Interviewer: The target is PaaX-like C-terminal domain-containing protein: MVHHLRFFFEAGVDTPLWPEDMASPYGYPCDLARLPISRETRDELARLSEWYQSSIDWDYPPNPSPWSDEESRRFKQQALGALDVLRRELGAGFVVRDESLL

The starting minibinder is: SEEVESMARFIKALIIKVFKDDPSVAEAAEEGLYELLEAAEGNPIAEVEILIDGFKALLEKSTPDTLSEKDVKHIKKWIAKLKELLEALKKAAQ

The predicted pose of the binder on its target:
């Protein structure tokens, strides 16, 4: 059986990894401790999620992101790197769809 | 509009936090939000009223275990800004 996961960052959420539906045994968003990934990968996903929060104007979220284009590119690059590591560690039992660049 | 879609996404994220122990309730709340917004499409006053009501409902359902004091302060500020928008929209429609 192949498990399908979604990768996207969300306001106020500490991980970018989500199952396809809210009733998943992995949690919604995923409890990373239930997945076969290293502590280093869990920590990196948490760091990126915290960094993502700074992209939001918390005074009024519909306002433009306070990130420069350079910071957006840096974040995107590191998020893709983390996704590559995540996919490798999860292995063939999982398929992760990248929704982070939508 | 982009503003409505942006705020709807924040209500979705808060639904996940407020109803973290009740995923079927969370799913129903999300579906209900988008059904209301779809029915109000093209009516910016109705759309903003739906957003305000959504944030208020989330505050009413929240506990200290689901939303932090910081979360609550942000939501109250966002409600205040949406009320300013609503007043401006109502005046423009007169």
């Amino acid at each position: 059986m192949v498990h399908h996961l979604r990768f996207f960052f969300e306001a106020g959420v500490d991980t970018p990894l989500w199952p396809e539906d809210m009733a998943s045994p992995y949690g919604y968003p995923c409890d990373l401790a239930r997945l076969p990934i290293s502590r280093e990968t869990r920590d990196e996903l948490a760091r990126l999620s915290e960094w993502y929060q700074s992209s939001i104007d918390w005074d009024y979220p519909p306002n433009p992101s306070p990130w420069s284009d350079e910071e957006s590119r840096r974040f995107k690059q590191q998020a893709l790197g983390a996704l590559d590591v995540l996919r490798r560690e999860l292995g063939a039992g999982f398929v992760v769809r990248d929704e982070s660049l939508l | 509009s982009e503003e409505v879609e942006s705020m709807a996404r924040f209500i979705k994220a808060l639904i996940i936090k407020v109803f973290k122990d009740d995923p079927s309730v969370a799913e129903a709340a999300e579906e209900g939000l988008y059904e209301l917004l779809e029915a109000a499409e093209g009516n910016p006053i109705a759309e903003v009223e739906i957003l305000i009501d959504g944030f208020k409902a989330l505050l009413e359902k929240s506990t200290p275990d689901t939303l932090s004091e910081k979360d609550v302060k942000h939501i109250k500020k966002w409600i205040a800004k949406l009320k300013e928008l609503l007043e401006a929209l109502k005046k423009a429609a007169q």

Designer: All structures and binding outcomes here are computed predictions, not measurements.

Interviewer: The first step is E3→F, in the binder's helix 1. E3 hydrogen-bonds to target Y60 and rests against Y60 and P62.

Designer: Predicted binding is greatly reduced, and the complex can no longer be modelled reliably. Phenylalanine cannot make that hydrogen bond, and its ring may fit poorly. The start remains the working design.

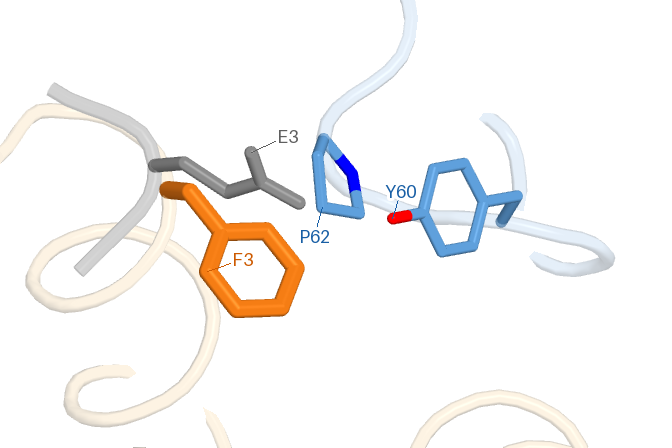
E3→F beside target Y60 and P62, with the old side chain gray, the new one orange and target residues blue. Dashes in these pictures mark polar contacts in a single prediction; the description keeps to bonds found in a majority of the models.

Interviewer: What about A13→N with E30→I? A13 lies against target E10, while E30, in helix 2, grazes target M22.

Designer: The pair outperforms the start in silico and enters the working design. N13 hydrogen-bonds to target E10 and the A11 backbone, while I30 still only grazes M22. The amide's bonds are a plausible cause, though neither substitution is tested alone.

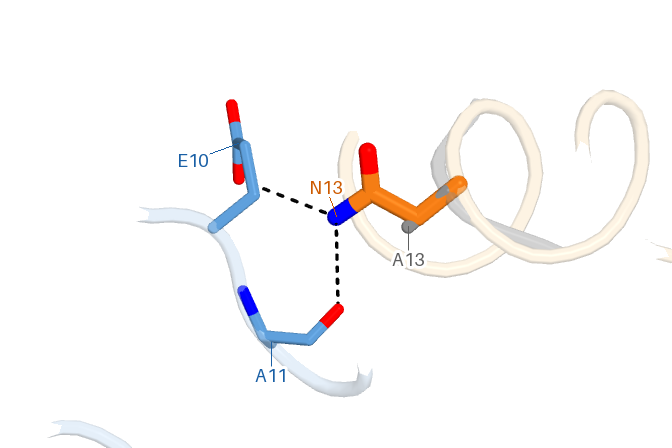
A13→N with target E10 and A11.

Interviewer: And R9→I with I30→T? R9 forms a salt bridge with target E10, and I30 has that light contact with M22.

Designer: Predicted binding is reduced, so both are dropped. I9 scarcely reaches E10, and T30 stays at the edge of M22. Losing a polar partner for E10 may be the cost, but threonine could contribute.

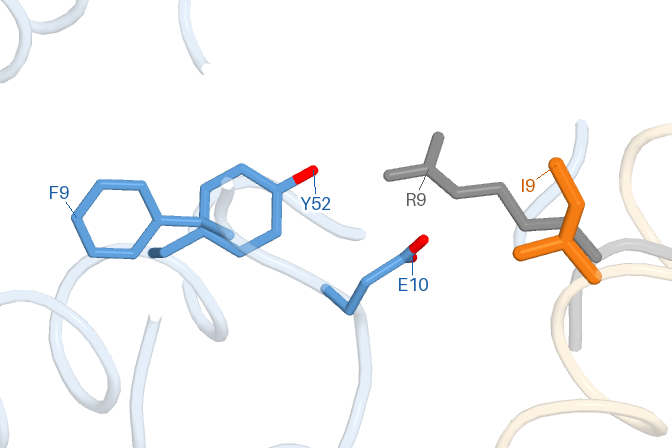
R9→I with target F9, E10 and Y52.

Interviewer: Next come S6→V and L85→K. S6 sits against target P62, and L85, in helix 4, brushes target Y60.

Designer: Together they are expected to enhance affinity, and both are kept. V6 meets target P61 as well as P62, while K85 has no lasting target contact. Valine probably suits the nonpolar proline rings, although its share of the gain is uncertain.

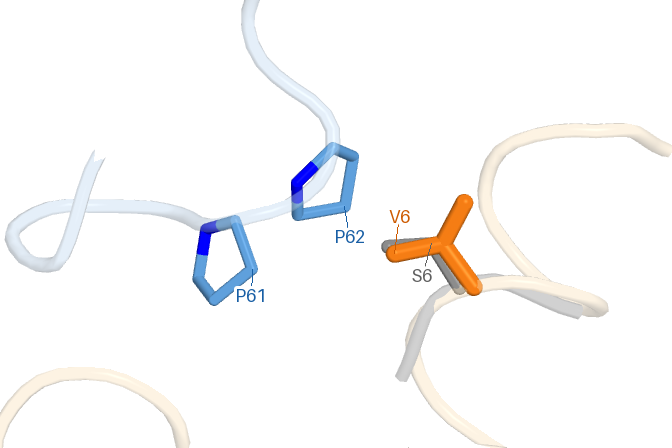
S6→V with target P61 and P62.

Interviewer: How do F10→Y and A26→W fare? F10 touches target A11, I56, W58 and P61, while A26, in helix 2, just reaches target M22.

Designer: They underperform in silico and are set aside. Y10 lacks the W58 contact, and W26 lies against target M22 and Y28 while binder P23 loses M22. Either the added hydroxyl or the bulky indole could disturb the fit.

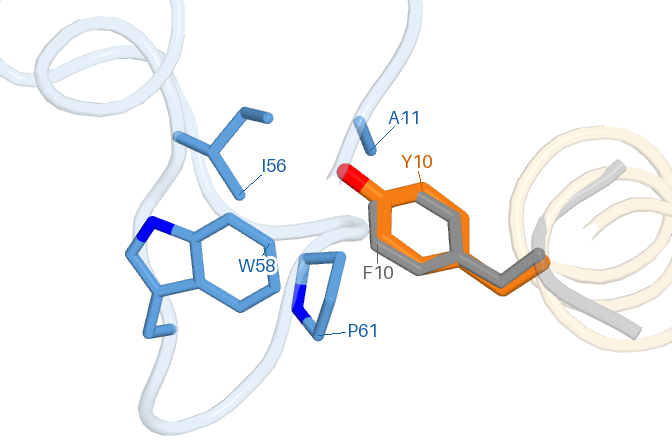
F10→Y with target A11, I56, W58 and P61.

Interviewer: What does E3→D do, given E3's hydrogen bond to target Y60 and its packing against Y60 and P62?

Designer: Predicted binding is essentially unchanged, so E3 stays. D3 retains the hydrogen bond and the P62 contact but stops packing against Y60. Set beside phenylalanine, this suggests that the carboxylate matters more than side-chain length.

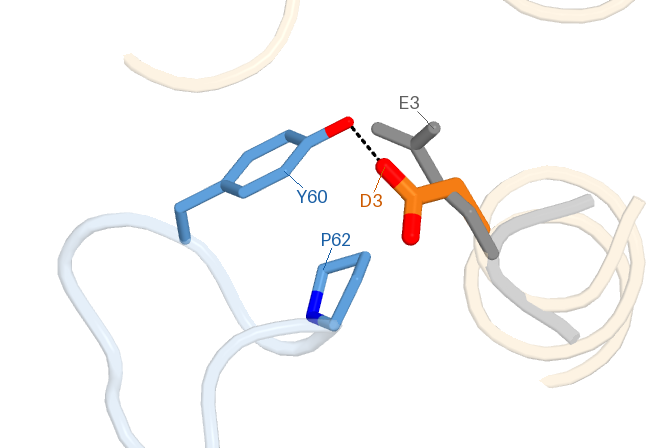
E3→D with target Y60 and P62.

Interviewer: Then K81→I with A88→E, both in helix 4. K81 lies along target D59 and Y60, forming a salt bridge with D59. A88 has no persistent target contact.

Designer: The variant performs about level in silico and is not adopted. I81 touches only Y60, and E88 does not engage the target. That salt bridge seems dispensable, unless E88 compensates indirectly.

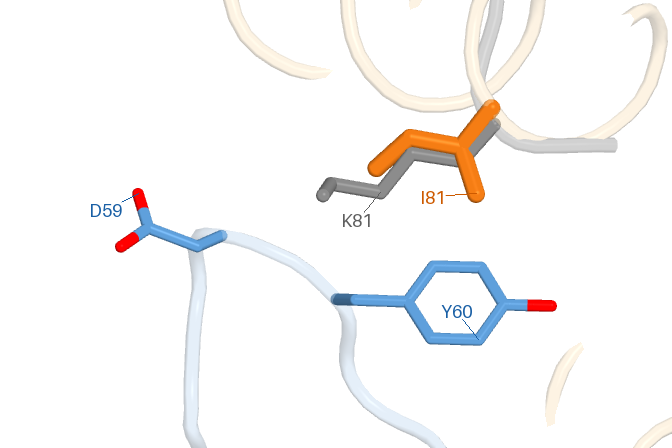
K81→I with target D59 and Y60.

Interviewer: What about A26→M alone, where the alanine only skims target M22?

Designer: Predicted binding is improved, and M26 joins the working design. It settles against target M22 and Y28. The model also recovers binder N13's bond to the target A11 backbone and binder I16's contact with target W18. Flexible methionine probably fills this nonpolar patch well. Tryptophan reaches it too, but its pairing with Y10 prevents a clean comparison.

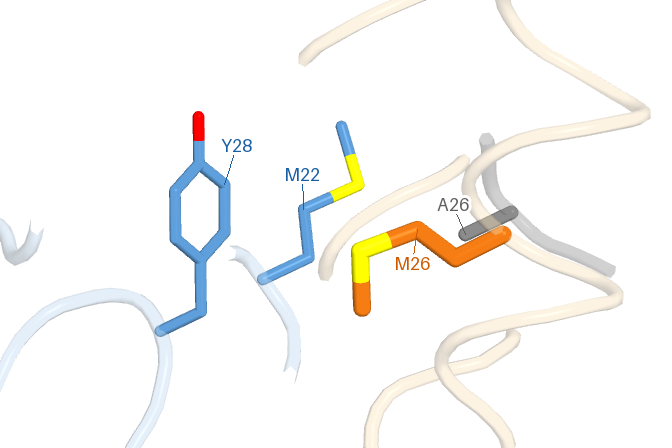
A26→M with target M22 and Y28.

Interviewer: And E2→N, early in helix 1? E2 makes no consistent contact with the target.

Designer: Expected affinity is about the same, and E2 stays. N2 has no regular partner either, which may explain the result. Elsewhere, binder K17 gains contact with target G12, and binder M7 loses target Y60.

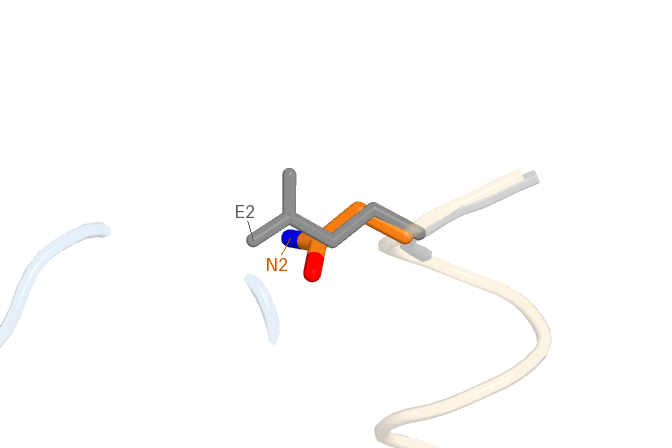
E2→N, with no target residue near enough to draw.

Interviewer: The next step combines I16→V and K81→H. I16, in helix 1, rests on target W18 and Y28, and K81 on target D59 and Y60.

Designer: This is expected to reduce affinity, so neither is retained. V16 keeps only Y28, and H81 only Y60. Since the I81 variant loses D59 without evident cost, I suspect valine is too short for W18, though histidine may bring its own penalty.

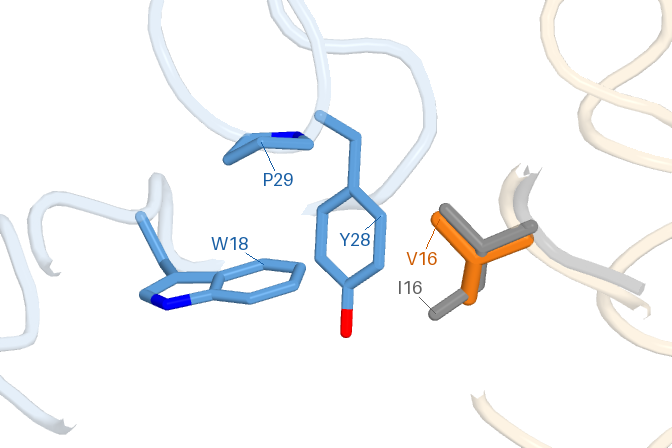
I16→V with target W18, Y28 and P29.

Interviewer: How does R9→H do, at the salt bridge with target E10?

Designer: Predicted binding holds roughly steady, and R9 remains. H9 hydrogen-bonds to E10 and lies against it, so a hydrogen bond can apparently stand in for the charge pair.

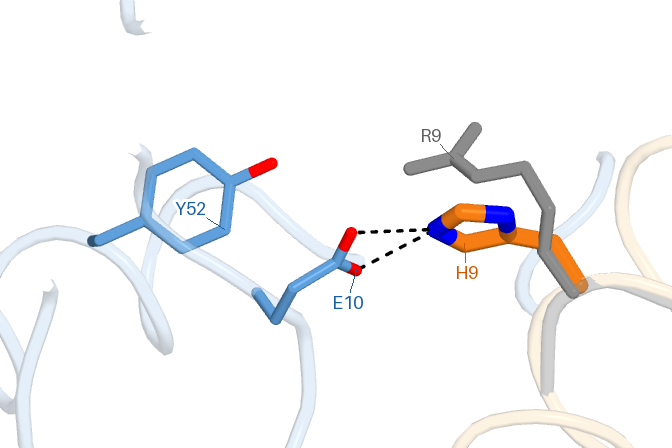
R9→H with target E10 and Y52.

Interviewer: E3→D comes up again, now with M26 present. E3 still bonds to target Y60 and touches Y60 and P62.

Designer: Again there is little difference in silico, and E3 is kept. D3 holds the hydrogen bond and P62, while neither it nor binder M7 packs against Y60. The preserved bond again seems the likely explanation.

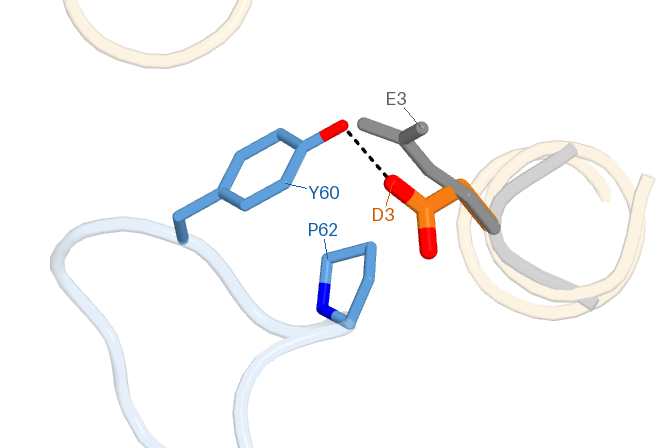
E3→D beside target Y60 and P62.

Interviewer: What happens with F10→V? The phenylalanine contacts target A11, I56, W58 and P61.

Designer: It outperforms the working design in silico and is carried forward. V10 touches only P61. Binder N13 gains target V13, and binder M7 loses target Y60. The contacts do not readily explain the gain. Perhaps a smaller side chain lets helix 1 seat better, which would also fit the tyrosine result.

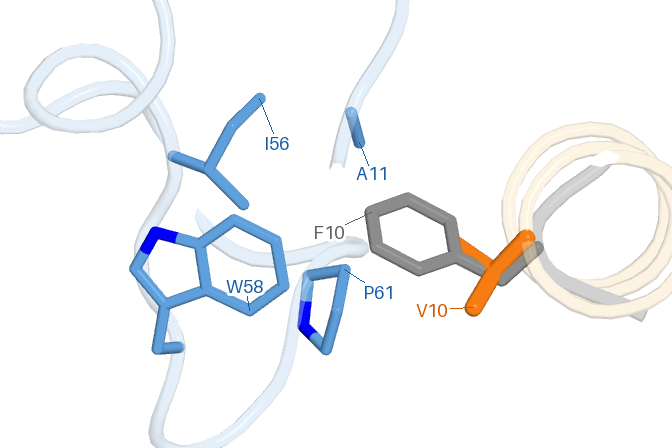
F10→V with target A11, I56, W58 and P61.

Interviewer: And V6→I, where valine covers target P61 and P62?

Designer: Predicted binding is effectively unchanged, so V6 stays. I6 covers the same prolines, and binder M7 regains target Y60. Valine appears large enough already.

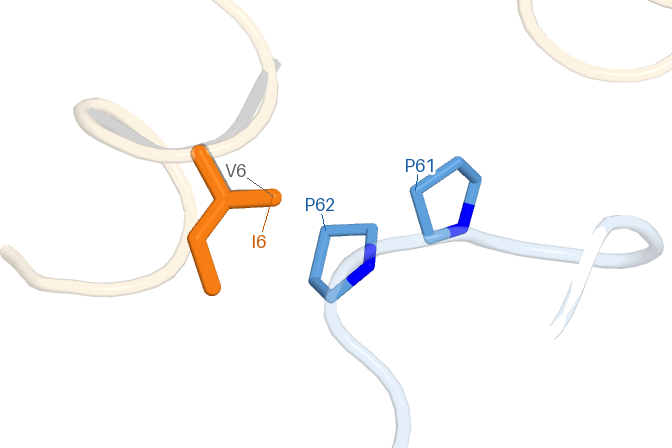
V6→I with target P61 and P62.

Interviewer: What of R9→N, replacing the arginine that pairs with target E10?

Designer: Modelled affinity hardly moves, and R9 is retained. N9 hydrogen-bonds to E10, while binder L82 loses contact with target Y60. As with histidine, a polar partner seems sufficient.

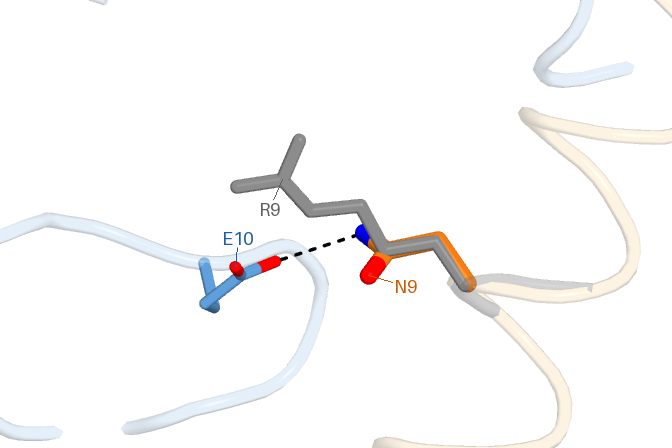
R9→N with target E10.

Interviewer: Now R9→Y with W78→E. R9 has its salt bridge to target E10. W78, in helix 4, hydrogen-bonds to the backbone of target W58 and D59 and nestles against W58, Y60 and P61.

Designer: Predicted binding is sharply reduced, leaving no trustworthy bound arrangement, and both are discarded. Losing W78 is the likelier cause, since glutamate offers neither its broad ring nor its hydrogen-bond donor, and puts negative charge near target D59. A contribution from Y9 cannot be excluded.

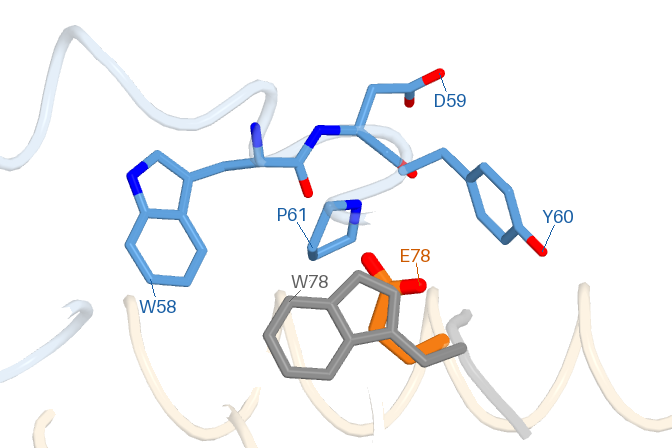
W78→E with target W58, D59, Y60 and P61.

Interviewer: Which design ranks highest overall?

Designer: The one carrying S6→V, F10→V, A13→N, A26→M, E30→I and L85→K. It far outperforms the start in silico, and its interface is predicted with confidence. Its sequence is: SEEVEVMARVIKNLIIKVFKDDPSVMEAAIEGLYELLEAAEGNPIAEVEILIDGFKALLEKSTPDTLSEKDVKHIKKWIAKLKEKLEALKKAAQ

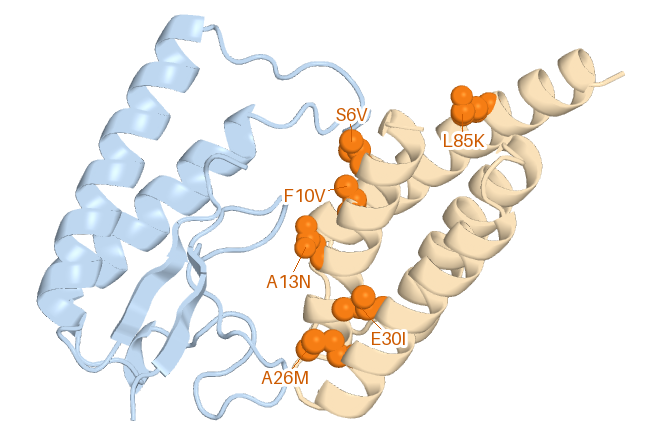
The final complex, with the target pale blue, the binder pale orange and side chains that differ from the start as orange spheres.

Interviewer: So what does this target want from a binder?

Designer: Along the target loop from W58 to P62, the predictions favor tryptophan at binder position 78, an acidic residue at 3 to bond with Y60, valine or isoleucine at 6, and valine rather than an aromatic ring at 10. Binder M7, H74, K77, K81 and L82 also line that loop.

Around target E10 and A11, they favor polar partners: asparagine at binder position 13, and arginine, histidine or asparagine at 9. Against target W18, M22 and Y28, they favor nonpolar side chains with enough reach, namely isoleucine at 16 and methionine at 26, with binder P23, E27 and I30 alongside M22.

They argue against phenylalanine at 3 and, less certainly because the substitutions come in pairs, against glutamate at 78, isoleucine at 9, tyrosine at 10 and a shorter side chain at 16.